Editing a minibinder against a low-complexity protein from Hyellaceae

Target sequence: MDIKELLQQYAMGKRDFRGIDCFNSYLGWLDLRGINLSNANLSLAILEGVELTAANLSKANLSRSDLTAANLYKANLRGANLQGADLRGAELAYANLLGADLRCASLIGADLSNAILPDGSMMPERTIIQKRKAIA

Starting binder sequence: NFTMDALPETESAAEALFQIVEENSDDDDDEIRIIMSNPDDPDEDVVFTYEKNDDGEFELTAIDLVDKDDQ

In silico complex, binder last:
């Protein structure tokens, strides 16, 4: 589906976009709150700063997507493929990631307050991840 | 010292995140720190420190309670 067509239909009140193909699409900073993108192909999509509060992204392919600073508050990400996704600074509070694939994803700076991780573990209210490199 | 009963879910959450973060580590990384709020004291963080051993594998080396404003 053409992104312009998606946005027009969304503005008219449509929320059901299950299974659409948005491979390598630019969706940054758009307001897509409550959209149903379950089973959508969003691989390599640019979703920086997108508003996806309460979106349904279950079983979506988000592999290698740019989700930096995206708002995924209370999003349904059950079974989503997030392999290699960039989630730095993303808002994931209360998001449900049960069964999602987070291998190679970056979560530094993400807000995982009360999120459900892929194995069903619940995150505490504040979660910060740091890495340090060896001093050469 | 540490409260013995305060942290089992926090330790489980830290381990789940560590598995993801370790998979993304490159050979130059020598420390991973996971910082989480203490469920029994919201003004405290629990800091899980993972360091590479002599075999190059990360292992948990410290669990510390730190005032969240003193990081």
């Amino acid at each position: 589906m053409d992104i312009k067509e998606l946005l027009q239909q969304y503005a008219m009140g449509k929320r059901d976009f299950r299974g659409i193909d948005c491979f390598n699409s630019y969706l940054g900073w758009l307001d897509l709150r409550g959209i149903n993108l379950s089973n959508a192909n969003l691989s390599l999509a640019i979703l920086e700063g997108v508003e996806l509060t309460a979106a349904n992204l279950s079983k979506a392919n988000l592999s290698r997507s740019d989700l930096t600073a995206a708002n995924l508050y209370k999003a349904n990400l059950r079974g989503a493929n997030l392999q290699g996704a960039d989630l730095r600074g993303a808002e994931l509070a209360y998001a449900n990631l049960l069964g999602a694939d987070l291998r190679c994803a970056s979560l530094i700076g993400a807000d995982l307050s009360n999120a459900i991780l892929p194995d069903g573990s619940m995150m505490p209210e504040r979660t910060i991840i740091q890495k340090r490199k060896a001093i050469a | 010292n540490f409260t013995m009963d305060a942290l089992p879910e926090t330790e489980s959450a830290a381990e789940a995140l560590f598995q993801i973060v370790e998979e993304n580590s490159d050979d130059d990384d020598d420390e991973i720190r996971i910082i989480m709020s203490n469920p029994d004291d919201p003004d405290e963080d629990v800091v899980f420190t993972y360091e590479k051993n002599d075999d190059g594998e990360f292992e948990l080396t410290a669990i510390d309670l730190v005032d969240k404003d003193d990081q």

The site on this low-complexity protein comprised a strand from Arg126 to Gln130 and nearby loops. Target residues named below are all numbered above 100, while the binder ends at 71. All structures and binding changes came from computational prediction, with nothing measured experimentally. The starting binder, the first working design, had no reliable placement on the target.

Trial 1 made A16M in the binder's first helix and D29I in a loop, where neither residue had definable contacts. The pair was computed to be unfavorable. The binder remained unplaced, leaving no contacts to explain the loss, and both edits were dropped.

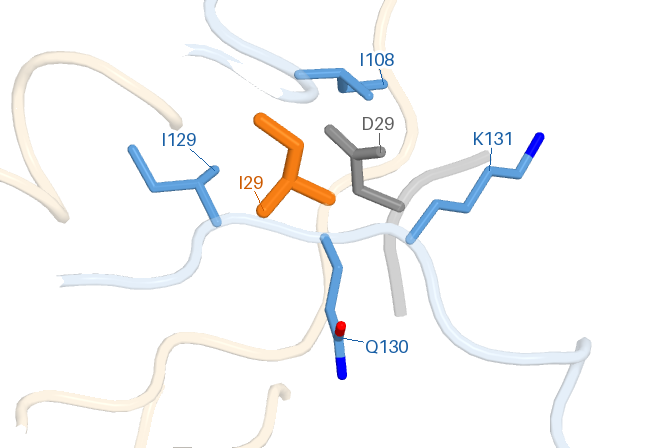
D29I near target Ile108, Ile129, Gln130 and Lys131, with the old binder laid onto the new pose (old side chain gray, new orange, target blue). Here and below, any dashes link polar atoms that lie close in one sampled model; only those that persist from model to model count as bonds in the text.

Trial 2 made A16P and N24G in the helix, again with no known contacts. The modelled interaction got weaker, and neither was kept. There was still no dependable pose, and proline, lacking a backbone NH, may have disrupted the helix.

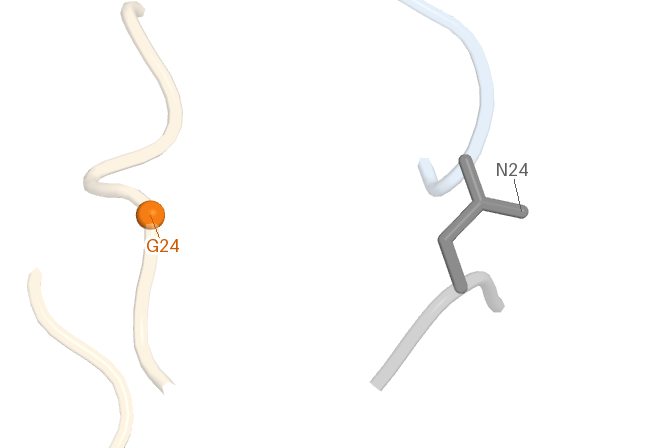
N24G, with the old binder laid onto the new pose and no target residue close enough to draw.

Trial 3 combined P8Q and N24G, both in the helix of the still unplaced binder. A large predicted gain made this the working design. The binder now had a pose, with Gly24 grazing target Cys104, Ala105 and Ser106, while Gln8 made no consistent contact. Glycine may have allowed a closer approach, or removing proline may have helped the helix, but neither edit was tested alone.

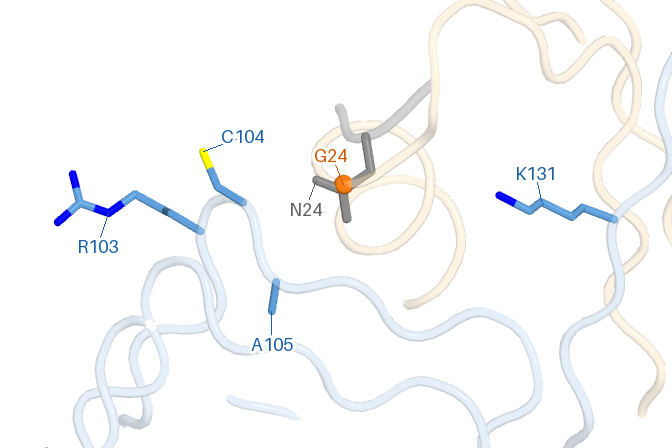
N24G beside target Arg103, Cys104, Ala105 and Lys131.

Trial 4 made D30N and R33V. Loop residue Asp30 had hydrogen-bonded to the backbone of target Arg132 and Ala134. Arg33, in the first strand, had paired backbones with Gln130 and lain near the like-charged Arg132. The pair was predicted to be neutral and was not kept. Asn30 lost its contacts, while Val33 retained the pairing and packed against Gln130 and Arg132. Relief of repulsion may have offset the lost bonds.

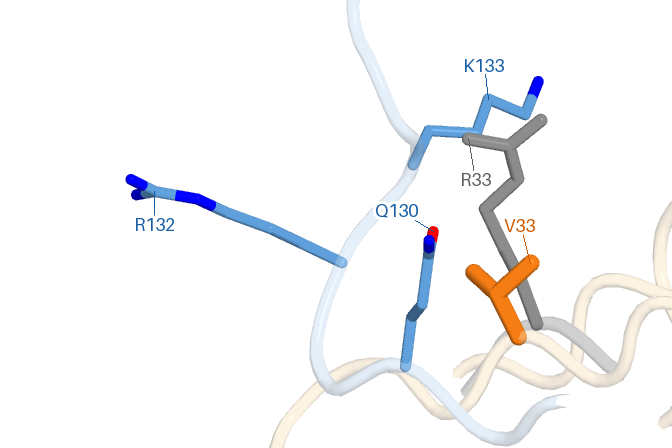
R33V beside target Gln130, Arg132 and Lys133.

Trial 5 made A16K, where alanine had only brushed target Leu117, Asp119 and Ser121. The edit was predicted to be beneficial and was carried forward. Lys16 hydrogen-bonded to Ser121, although binder residues 20, 29 and 30 each lost a contact. A long, positive side chain probably suited this polar, acidic loop.

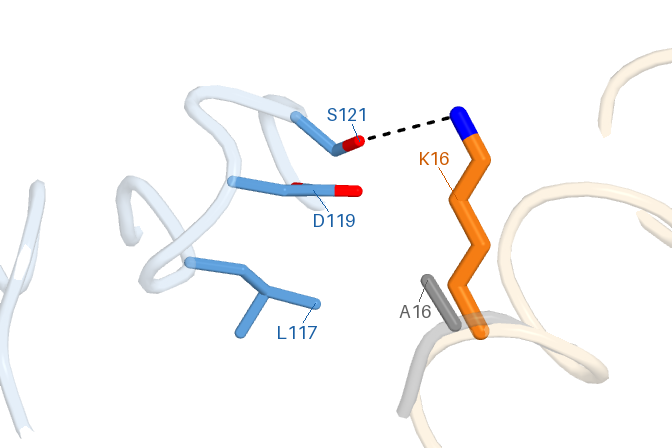
A16K beside target Leu117, Asp119 and Ser121.

Trial 6 made E44Q in the second strand and Q71F at the C-terminus. Glu44 had formed a backbone hydrogen bond to target Arg126, while Gln71 had no persistent partner. The modelled interaction got much weaker, so both were discarded. Neither new residue held a contact, though Lys16 gained a salt bridge to Asp119. Losing the bond and a negative charge near Arg126 may have mattered, as may an exposed phenylalanine.

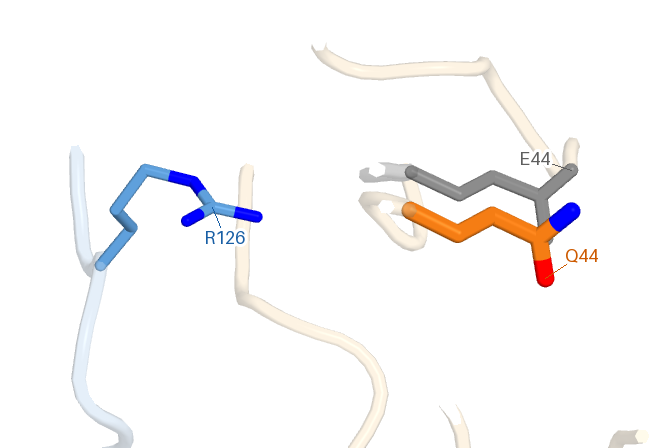
E44Q beside target Arg126.

Trial 7 made E31M and I35T in the first strand. Glu31 had rested against target Arg132, and Ile35 had paired backbones with Ile128 and packed against Gln130. The result was a predicted loss, and the working design stood. Met31 added a backbone bond to Arg132, and the Lys16 salt bridge appeared again. Thr35 kept its pairing but lost the packing, a possible cost of its smaller, polar side chain.

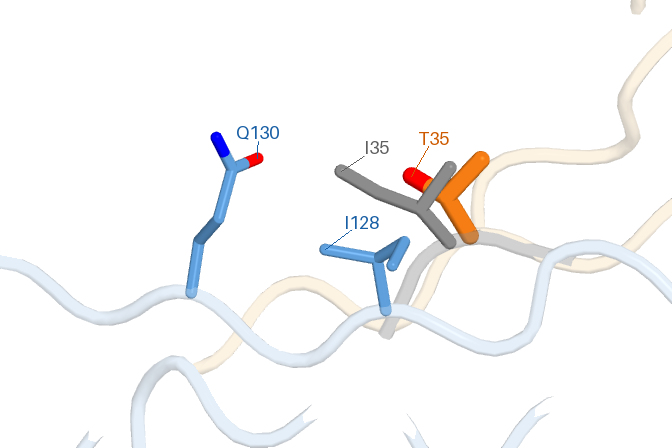
I35T beside target Ile128 and Gln130.

Trial 8 made V21I and M36I. Helix residue Val21 had touched target Ile129, and strand residue Met36 had lain against Pro124 and Thr127. The pair was computed to be strongly unfavorable and was dropped. The binder lost its defined pose. Both edits kept hydrophobic character, so shape was the likelier problem, through extra bulk at 21 or branching next to the backbone at 36.

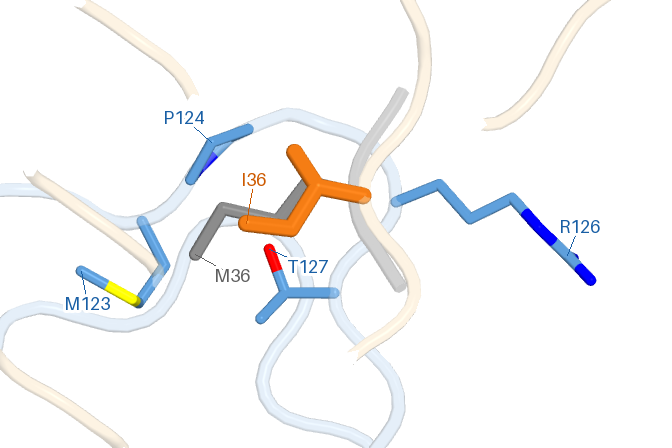
M36I beside target Met123, Pro124, Arg126 and Thr127.

Trial 9 made K16R and E23H in the helix. Lys16 had bonded to target Ser121, and Glu23 had packed against Arg103. A large predicted loss ruled the pair out. Arg16 kept the bond and added a salt bridge to Asp119, while His23 only skimmed Cys104. Histidine may have fitted poorly beside Arg103, but its effect could not be separated from that of Arg16.

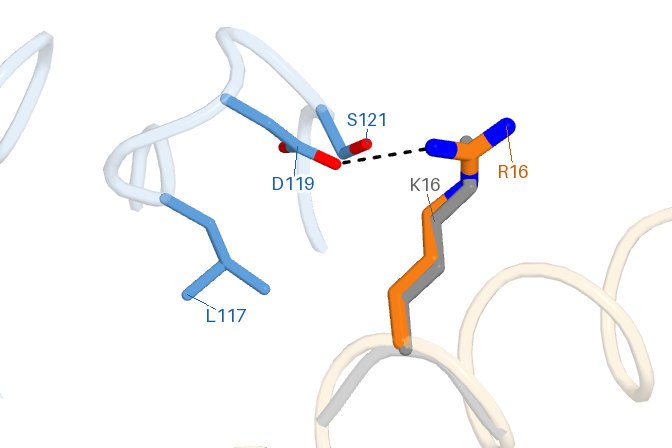
K16R beside target Leu117, Asp119 and Ser121.

Trial 10 made I32Y, where the strand's isoleucine had lightly touched target Ile108, Ile129 and Gln130. It was predicted to be strongly deleterious and was not kept. Tyr32 packed against Ile108 and Lys131, so the contacts did not explain the loss. The ring may have crowded the binder's own fold.

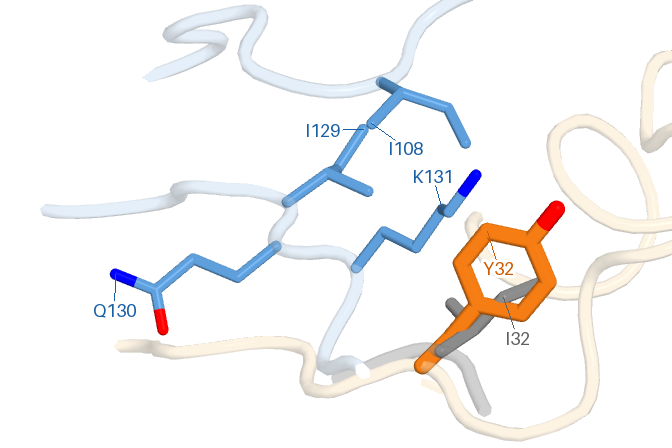
I32Y beside target Ile108, Ile129, Gln130 and Lys131.

Trial 11 made L17E. This helix leucine had nestled among target Leu112, Leu117, Met123 and Ile129. The modelled interaction got much weaker, and leucine stayed. The variant had no reliable pose, probably because burying a carboxylate among hydrophobic side chains is costly.

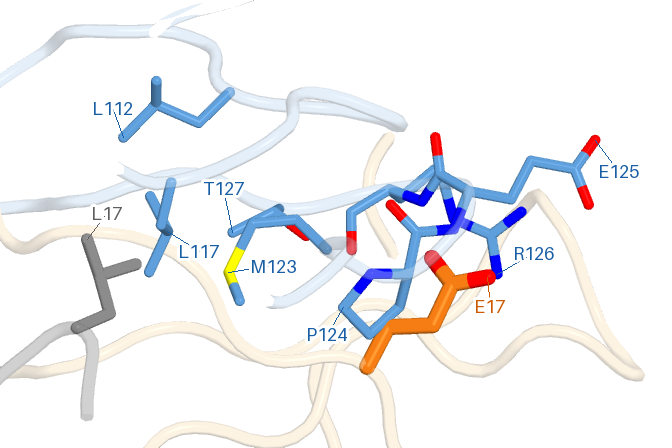
L17E laid onto the earlier design's pose, near target Leu112, Leu117, Met123 and Pro124 through Thr127.

Trial 12 made E23Q, at the glutamate lying against target Arg103. The edit was predicted to be neutral and was not adopted. Gln23 made only glancing contact with Arg103 and Cys104, suggesting that neither negative charge nor close packing was essential here.

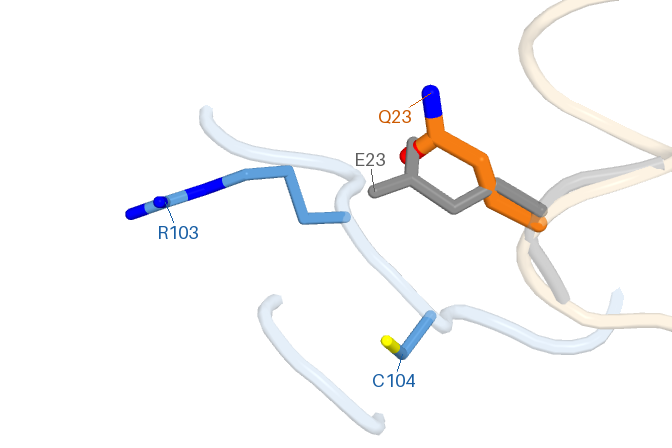
E23Q beside target Arg103 and Cys104.

Trial 13 made L17M and I20L. Leu17 had occupied the target's hydrophobic patch, and Ile20, a helical turn away, had packed against Leu102. The pair was computed to be strongly unfavorable and was discarded. The binder no longer settled into a clear pose, suggesting that at least one position needed a particular shape as well as hydrophobicity.

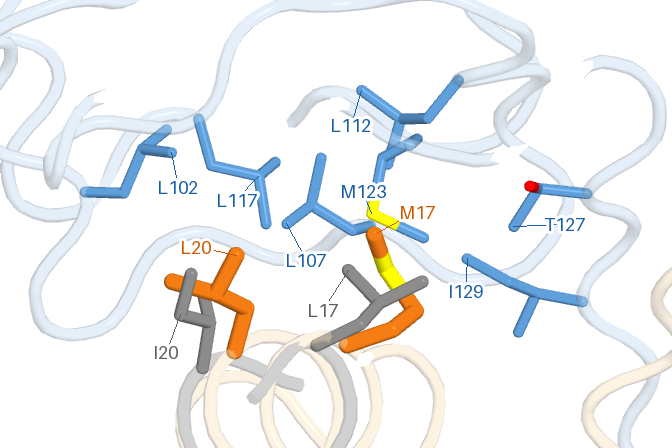
L17M and I20L among target Leu102, Leu107, Leu112, Leu117, Met123, Thr127 and Ile129.

Trial 14 made A13I and M36L. Helix residue Ala13 had scarcely reached target Met123 and Pro124, while Met36 had packed against Pro124 and Thr127. The modelled interaction got stronger, and both edits joined the working design. Ile13 packed against Met123 and Pro124, and Leu36 kept methionine's partners. Elsewhere, Lys16 formed the Asp119 salt bridge and binder Val21 and Asp29 reached Ile108, while Leu17 lost Leu112 and Ile129. Fuller packing around Pro124 plausibly helped, though the credit could not be divided.

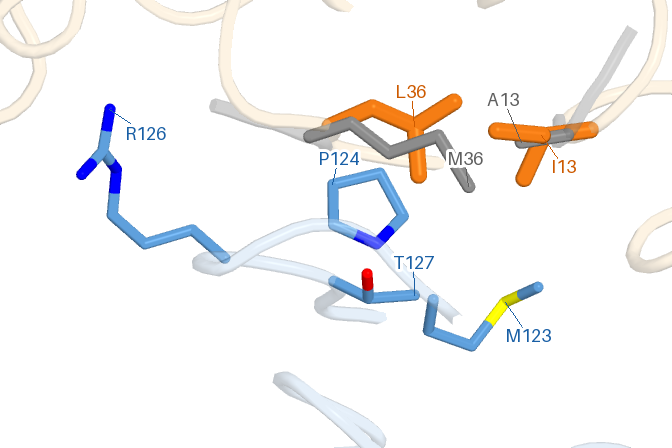
M36L and A13I beside target Met123, Pro124, Arg126 and Thr127.

Trial 15 made K16E and G24N. Lys16 had engaged target Asp119 and Ser121, and the backbone of Gly24 had hydrogen-bonded to Ser106. The pair was predicted to be strongly deleterious and was dropped. No dependable pose remained. Glutamate could have repelled Asp119, asparagine could have obstructed the approach to Ser106, or both.

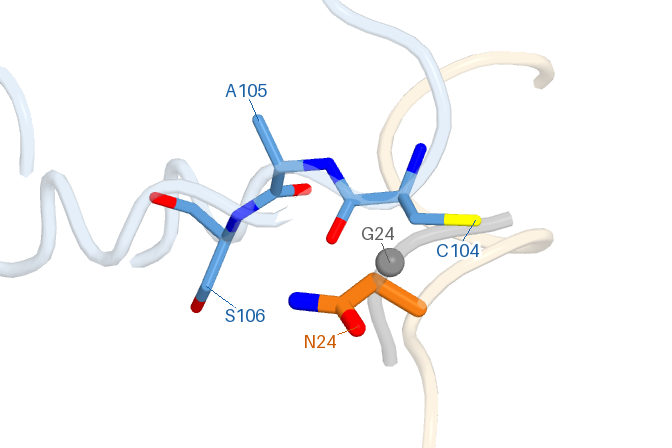
G24N beside target Cys104, Ala105 and Ser106.

Trial 16 made E23Q and S25E. Glu23 had packed against target Arg103 and Cys104, and loop residue Ser25 had brushed Ile108. The outcome was a predicted loss, and neither was kept. Gln23 bonded to the Cys104 backbone, Glu25 had no stable partner, and binder Asp29 and Arg33 lost contacts with Ile108 and Gln130, respectively. Since E23Q had been neutral on an earlier working design, S25E was the likelier cause, perhaps by adding charge to an already acidic loop.

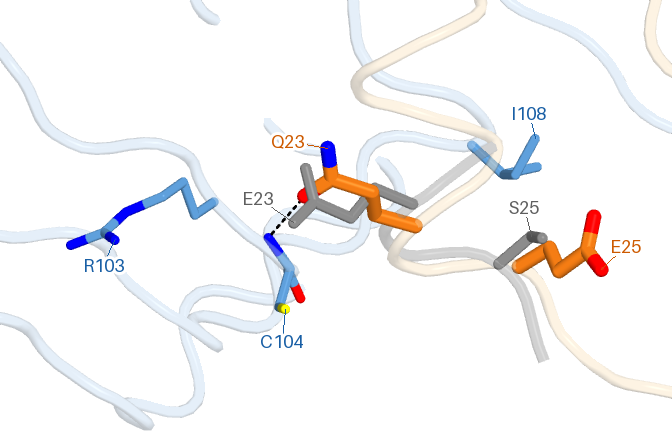
E23Q and S25E near target Arg103, Cys104 and Ile108.

The best design came from trial 14 and carried P8Q, A13I, A16K, N24G and M36L. Its interface was confidently modelled, and its predicted binding was far better than at the start.

Final binder sequence: NFTMDALQETESIAEKLFQIVEEGSDDDDDEIRIILSNPDDPDEDVVFTYEKNDDGEFELTAIDLVDKDDQ

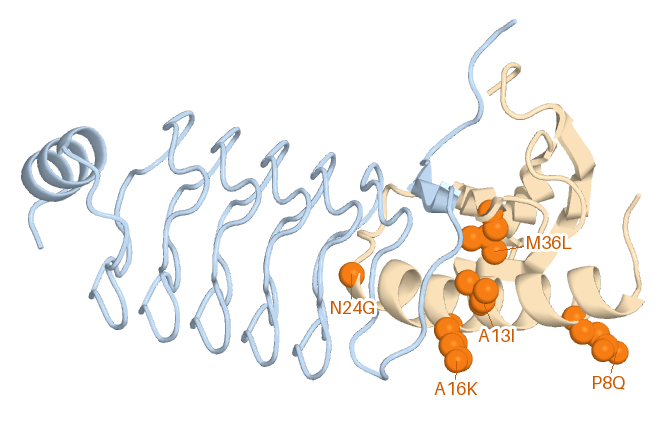
The final complex, with the target pale blue, the binder pale orange and side chains changed from the start as orange spheres.

For this target, the predictions favor a helix with closely fitted aliphatic side chains: binder Ile13 against target Met123 and Pro124, Leu17 against Leu117 and Met123, Ile20 against Leu102, and Val21 against Ile108 and Ile129. They favor lysine at 16, facing Asp119 and Ser121, and glycine at 24, whose backbone bonds to Ser106. Position 23 tolerated glutamate or glutamine.

Beside the helix, the favored design pairs binder Arg33, Ile35 and Ser37 backbone to backbone with target Gln130, Ile128 and Arg126, with hydrophobic packing from Ile35 and Leu36. Binder Asp45 and Asp29 form salt bridges to Arg126 and Lys131, and Glu44 also bonds to Arg126.

The predictions argue most directly against a negative charge at 17 and tyrosine at 32. With less certainty, because the edits came in pairs, they discourage glutamate at 16 or 25, histidine at 23, threonine at 35, glutamine at 44, and even conservative swaps at 17, 20 and 21.